Researcher: The target is listed as RNA signal recognition particle 4.5S RNA, from Pseudomonadota, and the binder is an antibody Fv, with residues numbered sequentially along each chain.
Target sequence: MSYVWGFLVAVPEENKAAYIESAGKSWPLFRDYGATAHWECWEEDVPEGEVTSFPMAVKREPGEKVVFSWVVFPDKATATRCHESFGNDRRWDDLSMPFDGKRMVYGYFDQVFAQTA
Starting heavy and light chains: VH: DVQLQESGPSLVKPSQTLSLTCSVTGDDIFWRSSSWIRKFPGNRLEYMGYVFLEEYTNYNPSLKSRISITRDTSKNQYYLDLNSVTTEDTATYYCANGHLRYWGQGTLVTVSA VL: DIVLTQSPATLSVTPGNSVSLSCRASQSVSNNLHWYQQKSHESPRLLIKFASERESGIPSRFSGSGSGTDFTLSINSVETEDFGMYFCQQGYELPITFGGGTKLEIK

Predicted complex (target, then binder):
């Protein structure tokens, strides 16, 4: 059973290259803590919504794009160690955060269904 | 430039609570590990603990239920409360941010009757 | 708790000479060992992170080496502004701990 850390961020479009660079630098850290996959998905065609939406969830502002992302772990214990490292491991401080972190939405999920072609 | 400044009383009586504030400029503490460290007479440093995202805390077991570290990200400040102090808590108290990358100047706190 | 033992407690050196400061851990800390400088009436300054990585803005005369339990901070051609206290710190296991320090002083 896989365990997923999922997150949404609102990133200024001019910061796309910096965001991708930071994601690339973050992967060795996630891998060191046992992550098995990392996905970063930039907004392409995201509905504005009426009741709710991805843009509403992150309070997206003019000039920003939503990034839909997740990191996969083999189990909860592994993911928990990685989460705790955000407060303990100085290597995370070397990453730029080219977005407003206070509007970041995140959480942990059990992977209840998965198929690949 | 990141700057940290400790503030609070320099003298506290035994059994009281020591309360200190760290004010941070030049960096947003929201995504940072915000720590307190103290240096005893004789240059021995002791890591006290930190507060992080979602107000997660981790404290040195030696301080256990006596310590509380909290923050107010809207003021870019974080706080130390140390309960039931004794003369053995006399030390210079430092705040540090970014996993001990940036330190304040330190404030001497004397615990005496 | 992981105990860090620094030696010597005091090191006297003539400016221009090179020195090495030792930090030994009571158990392996891998490369999670960091070095700080603290001059009189100043805040600690991070010099070396992860045993050997120099912090931005730190002169190249400072270097670190070691892994596991034995670590060394080297200062090549000591300058007058280098005198002060030096601490090692491990971040491998909570609680974070510090060494007792080495005082670098003018001979």
């Amino acid at each position: 059973m896989s365990y997923v850390w999922g997150f949404l961020v609102a990133v200024p479009e001019e910061n796309k290259a910096a965001y991708i660079e930071s994601a690339g630098k973050s992967w060795p850290l996630f891998r060191d803590y046992g992550a098995t996959a990392h996905w970063e998905c930039w907004e392409e065609d995201v509905p504005e919504g009426e009741v709710t939406s991805f843009p509403m969830a992150v309070k997206r502002e003019p000039g920003e794009k939503v990034v839909f992302s997740w990191v996969v772990f083999p189990d909860k214990a592994t993911a928990t160690r990685c989460h705790e490292s955000f407060g303990n491991d100085r290597r995370w401080d070397d990453l730029s955060m080219p977005f407003d972190g206070k509007r970041m939405v995140y959480g942990y999920f059990d992977q209840v269904f998965a198929q690949t072609a | 430039d990141v700057q940290l400044q400790e503030s609070g009383p320099s003298l506290v009586k035994p059994s009281q609570t020591l309360s200190l504030t760290c004010s941070v400029t030049g960096d947003d503490i929201f995504w940072r590990s915000s720590s307190w460290i103290r240096k005893f007479p004789g240059n021995r440093l002791e890591y006290m603990g930190y507060v992080f995202l979602e107000e997660y805390t981790n404290y040195n077991p030696s301080l256990k239920s006596r310590i509380s570290i909290t923050r107010d990200t809207s003021k870019n400040q974080y706080y130390l409360d140390l309960n039931s102090v004794t003369t053995e808590d006399t030390a210079t108290y430092y705040c540090a941010n970014g996993h001990l990358r940036y330190w304040g100047q330190g404030t001497l706190v004397t615990v005496s009757a | 708790d992981i105990v860090l033992t620094q030696s010597p407690a005091t090191l006297s050196v003539t400016p221009g000479n090179s020195v090495s400061l030792s930090c030994r851990a009571s158990q392996s800390v891998s490369n999670n060992l960091h070095w700080y400088q603290q001059k009189s009436h100043e805040s600690p300054r991070l010099l070396i992170k992860f045993a050997s990585e120099r912090e931005s803005g730190i002169p190249s005369r400072f270097s670190g080496s070691g892994s596991g339990t034995d670590f060394t901070l080297s200062i090549n051609s000591v300058e007058t502004e280098d005198f002060g206290m030096y601490f090692c710190q491990q971040g491998y296991e909570l609680p974070i701990t510090f060494g007792g320090g080495t005082k670098l002083e003018i001979k």

Modeller: Both the structures and the effects discussed here are computed by a prediction model, not measured, and real binding may differ.

Researcher: The first incumbent is the starting design. What does heavy F30→N do, in CDR-H1?

Modeller: It is expected to be a weaker binder, so the incumbent stays. Heavy F30 lies against the target's G101 and K102, while N30 has no reliably predicted placement there. Asparagine is smaller and more polar, so it probably offers less apolar surface to this spot.

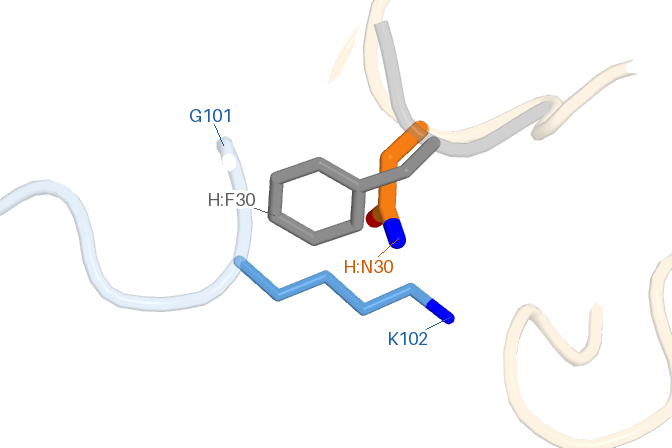
Heavy F30→N laid onto the earlier design's pose near target G101 and K102, with the old side chain gray, the new one orange and the target blue. Each close-up shows one of several predicted models, with close polar atoms joined by dashes; the text follows the consensus of the predictions, so the two can differ.

Researcher: Next, heavy R32→K + S33→G + G98→L, spanning CDR-H1 and CDR-H3?

Modeller: This step scores below the incumbent, which is kept. In the incumbent, heavy R32 forms a salt bridge with the target's D93, the S33 side chain hydrogen-bonds to the backbone of G87, and G98 only grazes D93. None of the three replacements settles into a trustworthy position. Glycine has no side chain to replace serine's hydrogen bond, which may contribute, but the mutations can't be separated.

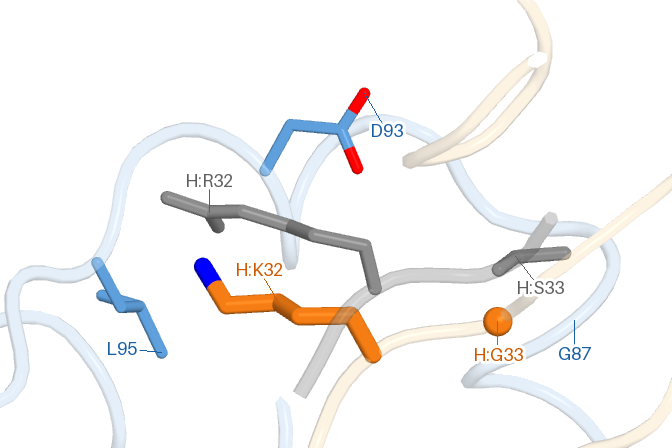
Heavy R32→K and S33→G, shown with target G87, D93 and L95.

Researcher: And heavy F30→L + S33→G + H99→K?

Modeller: The trio is predicted to destabilize the complex, and the incumbent stands. The largest contact at stake belongs to heavy H99 in CDR-H3. Its side chain hydrogen-bonds to D93 and to the backbone of F86, G87 and N88, and its own backbone bonds to R90. With the mutations, positions 30, 33 and 99 all lose a dependable pose. A lysine at 99 would bring positive charge close to the target's R90, a plausible cost, though no single change can be blamed.

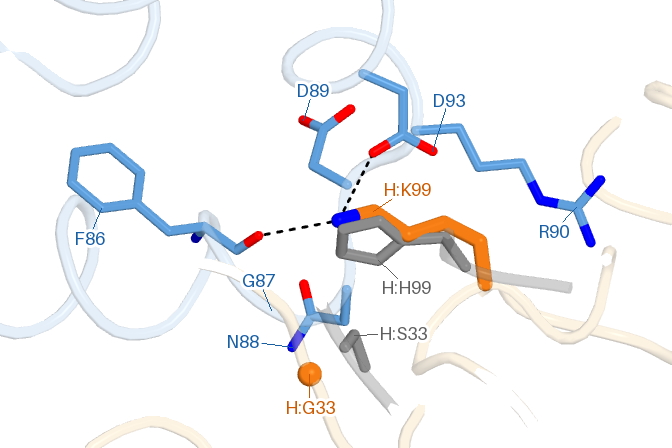
Heavy H99→K and S33→G, with target F86, G87, N88, D89, R90 and D93.

Researcher: Turning to CDR-L1, what about light H34→Q alone?

Modeller: It scores level with the incumbent, so it isn't carried forward. Light H34 both touches and hydrogen-bonds to the target's R90. Q34 keeps the touch but not the bond, and nearby light Y36 loses its own bond to R90. Glutamine is also polar and uncharged, which may be why the swap is tolerated.

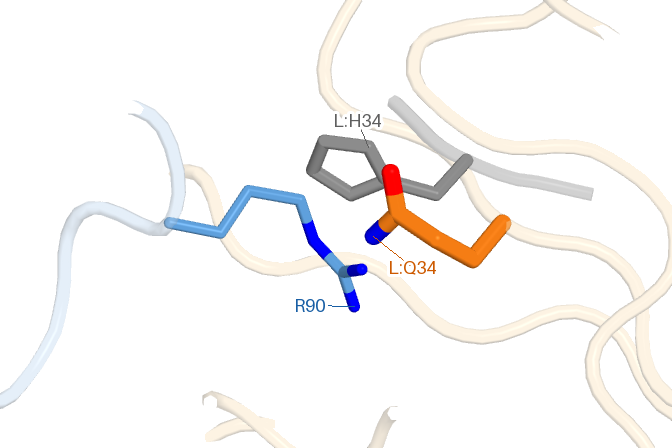
Light H34→Q beside target R90.

Researcher: How does heavy D28→E + H99→D fare?

Modeller: It is expected to be a weaker binder, and the incumbent remains. Heavy D28 makes only slight contact with the target's K102, whereas H99 holds the broad set of bonds around F86 to D93. Neither new side chain has a confident placement. Aspartate at 99 would put negative charge near the target's D93, so repulsion is a reasonable suspicion, with D28→E as a second possible factor.

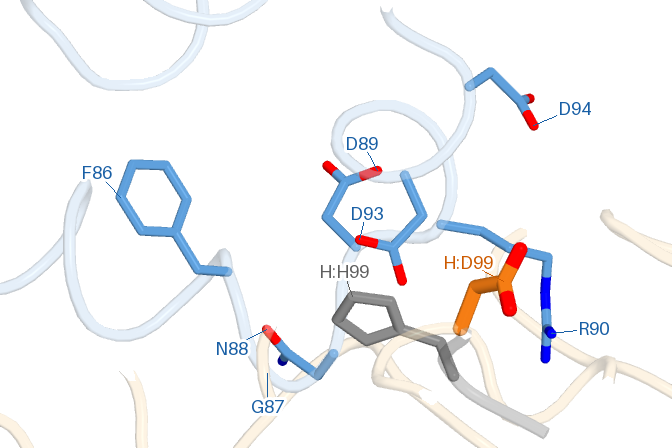
Heavy H99→D, with target F86, G87, N88, D89, R90, D93 and D94.

Researcher: Then heavy G98→R, in CDR-H3?

Modeller: This one is predicted to stabilize the complex and becomes the new incumbent. Heavy G98 hardly meets the target's D93; R98 lies against it, and its side chain hydrogen-bonds to D93's backbone. Since this is a single mutation, the predicted gain belongs to it. Positive arginine beside acidic D93 is a likely reason.

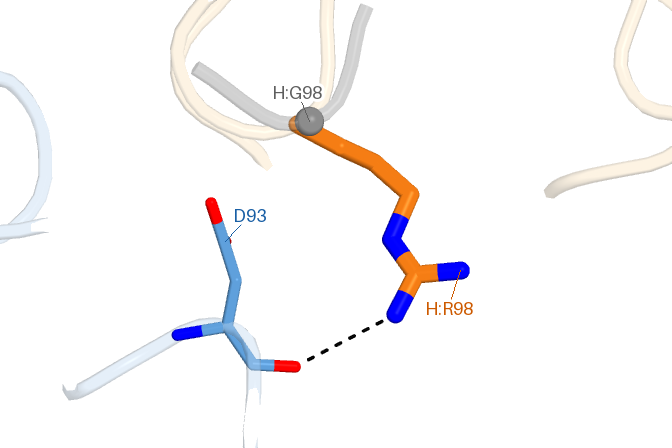
Heavy G98→R at target D93.

Researcher: With R98 in place, what does heavy E54→F do in CDR-H2?

Modeller: It makes no clear difference, and the incumbent is retained. Heavy E54 has no steady partner in the incumbent, while F54 rests on the target's Y106 and heavy W31 gains contact with F99. Against that, heavy D28 loses a salt bridge with K102, L53 leaves Y106, and R98 loses its bond to the D93 backbone. The new aromatic contact may simply be offset by those losses.

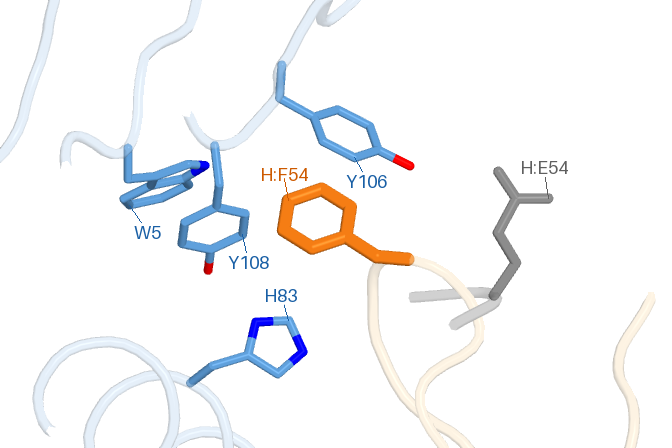
Heavy E54→F, with target W5, H83, Y106 and Y108.

Researcher: What if the same mutation comes with two others: heavy F52→D + E54→F + H99→N?

Modeller: The combination scores above the incumbent and replaces it. Heavy F52 packed against the target's F86; D52 instead hydrogen-bonds to H83. F54 now reaches W5, F7, H83, F86, M104 and Y106, with a backbone bond to Y106. The N99 side chain bonds to D93 and to the backbone of F86, N88 and D89, and its backbone still bonds to R90. An aromatic ring among largely aromatic and apolar neighbours is a sensible fit, but E54→F alone was neutral, so the gain depends on its companions or on the combination.

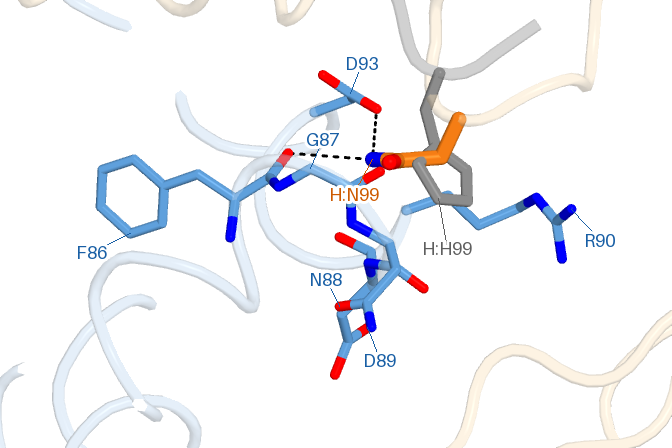
Heavy H99→N, with target F86, G87, N88, D89, R90 and D93.

Researcher: Suppose two positions go back: heavy F54→E + R98→G?

Modeller: The pair is expected to be a far weaker binder, so the incumbent holds. E54 keeps only Y106 out of F54's six target neighbours, and G98 barely meets D93. Heavy R32 also loses its salt bridge with D93, S33 its bond to the F86 backbone, and L53 its packing on F86. Charged glutamate probably suits the apolar surroundings of position 54 poorly, though the loss of R98 could matter too.

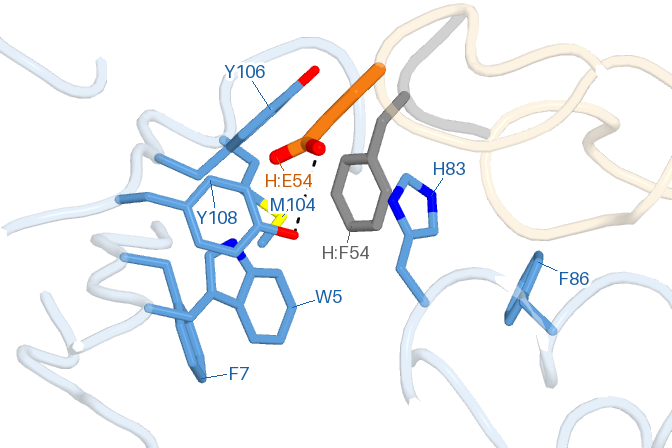
Heavy F54→E, with target W5, F7, H83, F86, M104, Y106 and Y108.

Researcher: Would a gentler set work, heavy F54→Y + Y56→F with light I96→V?

Modeller: It is predicted to destabilize the complex severely, and the incumbent stays. Y54 keeps every neighbour of F54 except the target's F7. Heavy F56 makes weaker contact with H83 than Y56 does, and light V96 still packs against N88. Elsewhere, the R32 salt bridge with D93 and L53's contact with F86 disappear. Tyrosine's added polarity may be unwelcome at 54, but these contact changes look small for so large a drop, and the step doesn't isolate a cause.

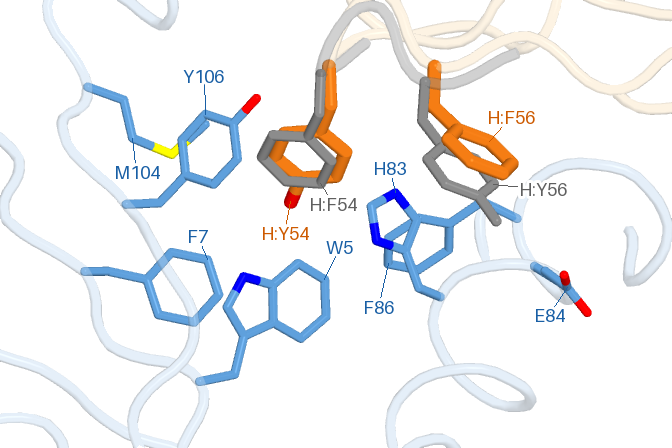
Heavy F54→Y and Y56→F, with target W5, F7, H83, E84, F86, M104 and Y106.

Researcher: And heavy R101→L, late in CDR-H3?

Modeller: This single mutation is expected to give a stronger binder, and it is carried forward. Heavy R101 only brushes the target's R90, and L101 has no steady contact at all. N99 even loses its bond to the F86 backbone. The benefit may therefore come from removing one positive charge near another, not from adding a contact.

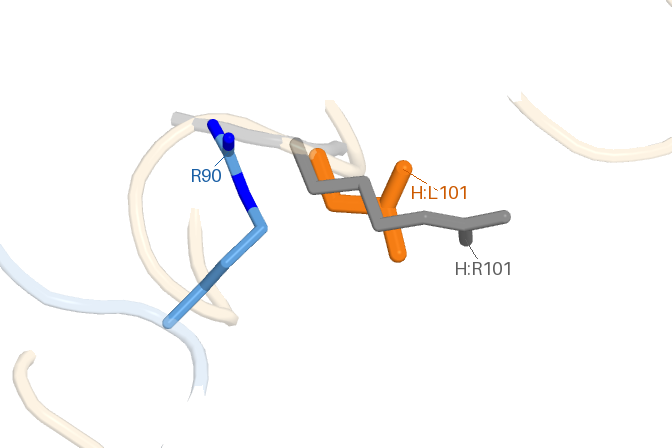
Heavy R101→L near target R90.

Researcher: What happens with heavy L53→E in CDR-H2?

Modeller: It scores below the incumbent, which is unchanged. Heavy L53 packs against the target's F86, whereas E53 scarcely reaches it. Heavy W31 picks up M104, but light Y36 loses its bond to R90. A charged side chain is likely a poor partner for the phenylalanine.

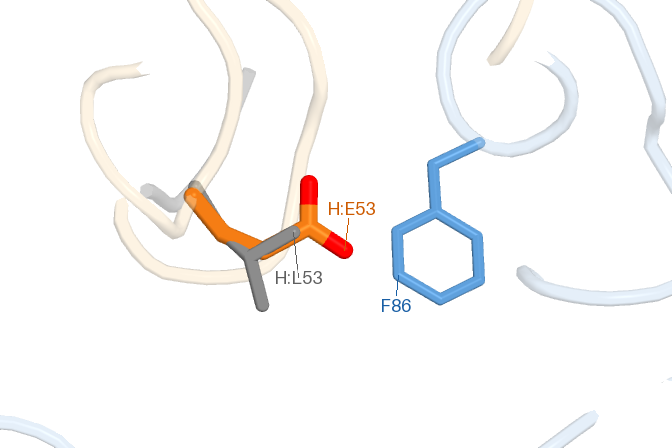
Heavy L53→E beside target F86.

Researcher: Now a mixed step: heavy S33→V + R98→G with light N32→A?

Modeller: Together they are predicted to stabilize the complex, giving a new incumbent. On paper the heavy chain loses contacts: S33's bond to the F86 backbone, R98's packing on D93, R32's salt bridge with D93, and part of N99's hold on N88 and D89. Light N32 was only marginally in contact, and A32 has no steady partner. In return, light H34 packs on the target's R90 and the light Y92 backbone bonds to N88. These exchanges don't clearly explain the gain. They do show that losing R98 can be tolerated in this setting, so F54→E looks the likelier culprit in the earlier pair.

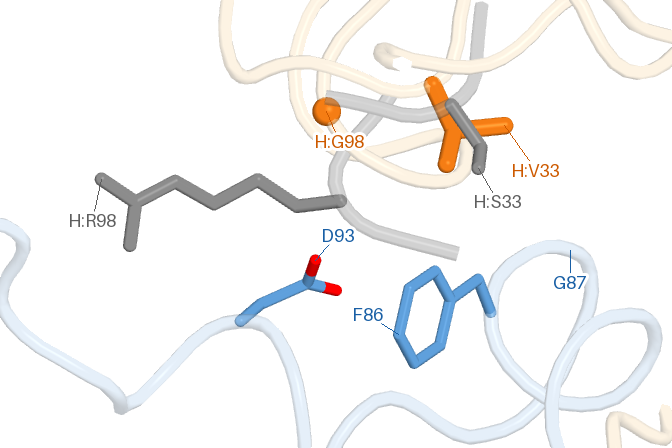
Heavy S33→V and R98→G, with target F86, G87 and D93.

Researcher: Does a larger ring help, in heavy L53→N + F54→W with light F50→L?

Modeller: No, this step is expected to bind far more weakly, and the incumbent remains. W54 touches the same six target residues as F54. N53, however, gives up L53's packing on F86 for faint contact with M104 and Y106, and light L50 keeps R91 but not R90. Gains by light L46 on R90 and light K49 with D94 don't rescue it. Polar asparagine may fit poorly against F86, but the larger ring at 54 and the light-chain change remain possible causes.

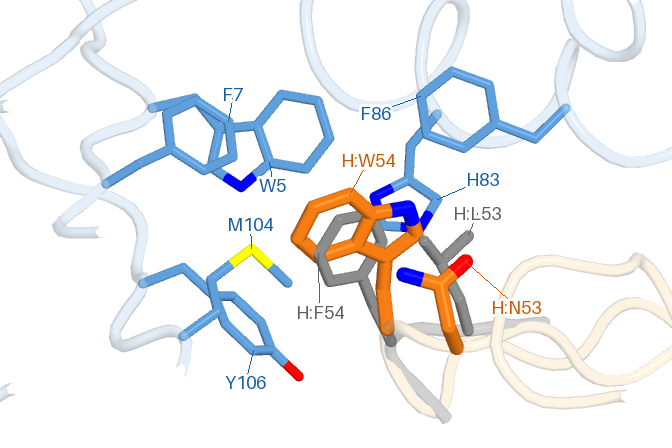
Heavy F54→W and L53→N, with target W5, F7, H83, F86, M104 and Y106.

Researcher: What about acids in heavy N58→D + L101→D?

Modeller: The pair scores far below the incumbent, which is kept. D101 does gain a salt bridge with the target's R90, but it also sits close to D93, which carries the same charge. D58 loses even the slight contact N58 had with E84. Added negative charge near acidic target residues is a plausible problem at both positions, and their shares can't be told apart.

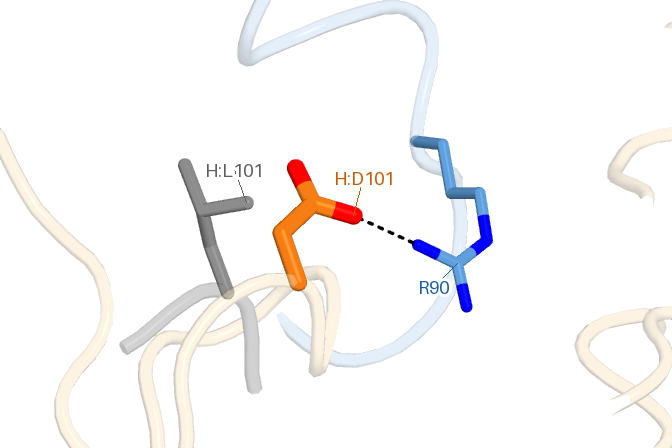
Heavy L101→D near target R90.

Researcher: And the conservative pair, heavy L53→M + E55→D?

Modeller: It is predicted to stabilize the complex and becomes the incumbent. M53 keeps the packing on the target's F86, as expected of another apolar side chain. Position 55 has no steady target contact before or after. The listed contacts therefore don't explain the improvement, or say which mutation brings it.

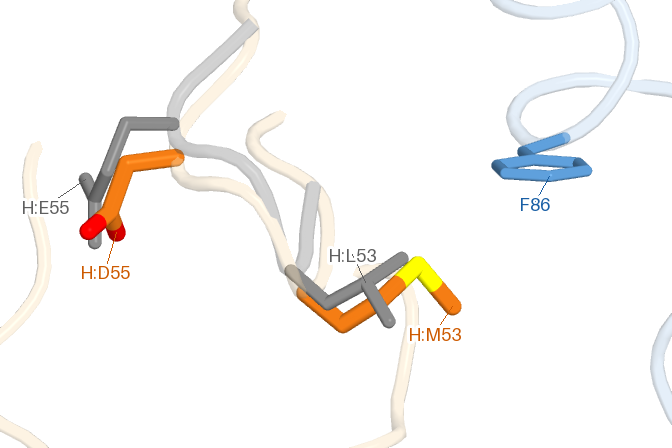
Heavy L53→M and E55→D near target F86.

Researcher: Finally, heavy N58→Y + N99→Y?

Modeller: This step is predicted to weaken the complex greatly, so the incumbent stands. Y99 actually touches more of the target: F86, D89, R90 and D93, with a side-chain bond to the F86 backbone. But it gives up N88, and heavy M53 loses its packing on F86. Y58 still barely meets E84. Tyrosine's bulk may disturb the neighbouring fit, though the contacts alone don't settle it.

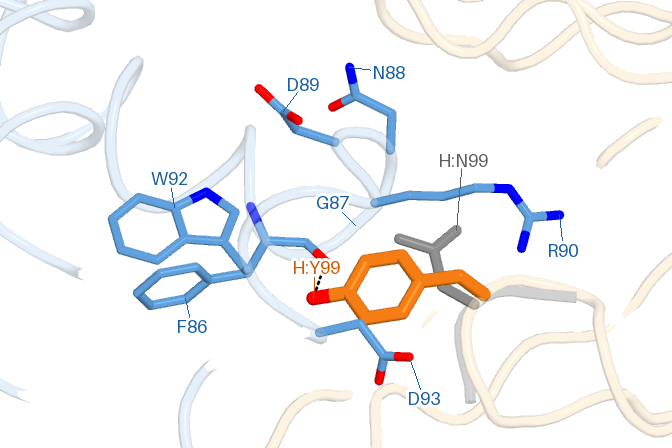
Heavy N99→Y, with target F86, G87, N88, D89, R90, W92 and D93.

Researcher: Which design ends up best?

Modeller: The one carrying heavy L53→M + E55→D on top of the earlier accepted mutations. It is expected to be a far stronger binder than the starting design.
Best heavy and light chains: VH: DVQLQESGPSLVKPSQTLSLTCSVTGDDIFWRVSSWIRKFPGNRLEYMGYVDMFDYTNYNPSLKSRISITRDTSKNQYYLDLNSVTTEDTATYYCANGNLLYWGQGTLVTVSA VL: DIVLTQSPATLSVTPGNSVSLSCRASQSVSNALHWYQQKSHESPRLLIKFASERESGIPSRFSGSGSGTDFTLSINSVETEDFGMYFCQQGYELPITFGGGTKLEIK

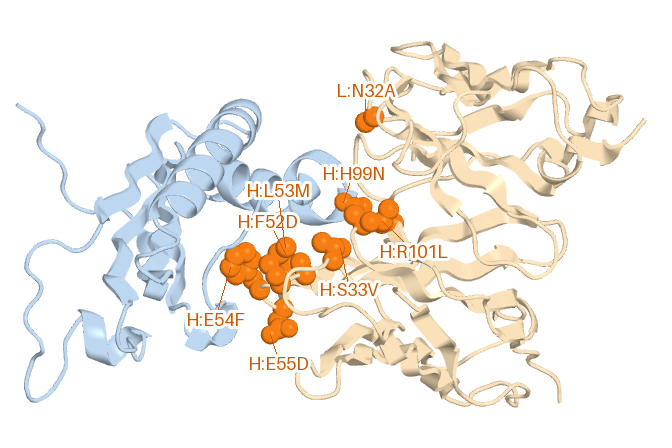
The whole final complex, with the target pale blue, the binder pale orange, and side chains that differ from the start as orange spheres.

Researcher: So what does this target want from a binder?

Modeller: The predictions favor an apolar, aromatic centre in CDR-H2. Heavy F54 sits among the target's W5, F7, H83, F86, M104 and Y106, and the steps replacing it with E, Y or W all fall far behind, though each includes other mutations. Beside it, position 53 favors an apolar side chain against F86: leucine and methionine serve, glutamate alone is worse, and asparagine appears only in a failed combination. In CDR-H1, heavy F30 is worth keeping against G101 and K102, since asparagine alone weakens the prediction.

In CDR-H3, position 99 favors a compact, uncharged polar residue near N88 and R90. Asparagine sits in the best design, while lysine, aspartate and tyrosine all appear in losing steps, never alone. At 101, uncharged leucine beats arginine in a clean comparison, and aspartate fails in company. Position 98 is less settled: arginine helps at first, yet glycine returns in a winning combination.

The light chain supports the edge of the site around N88 and R90, where H34 and Q34 look interchangeable. The main things to avoid are charge against the apolar patch, extra acid near D93 or E84, and the assumption that more contacts mean a better binder.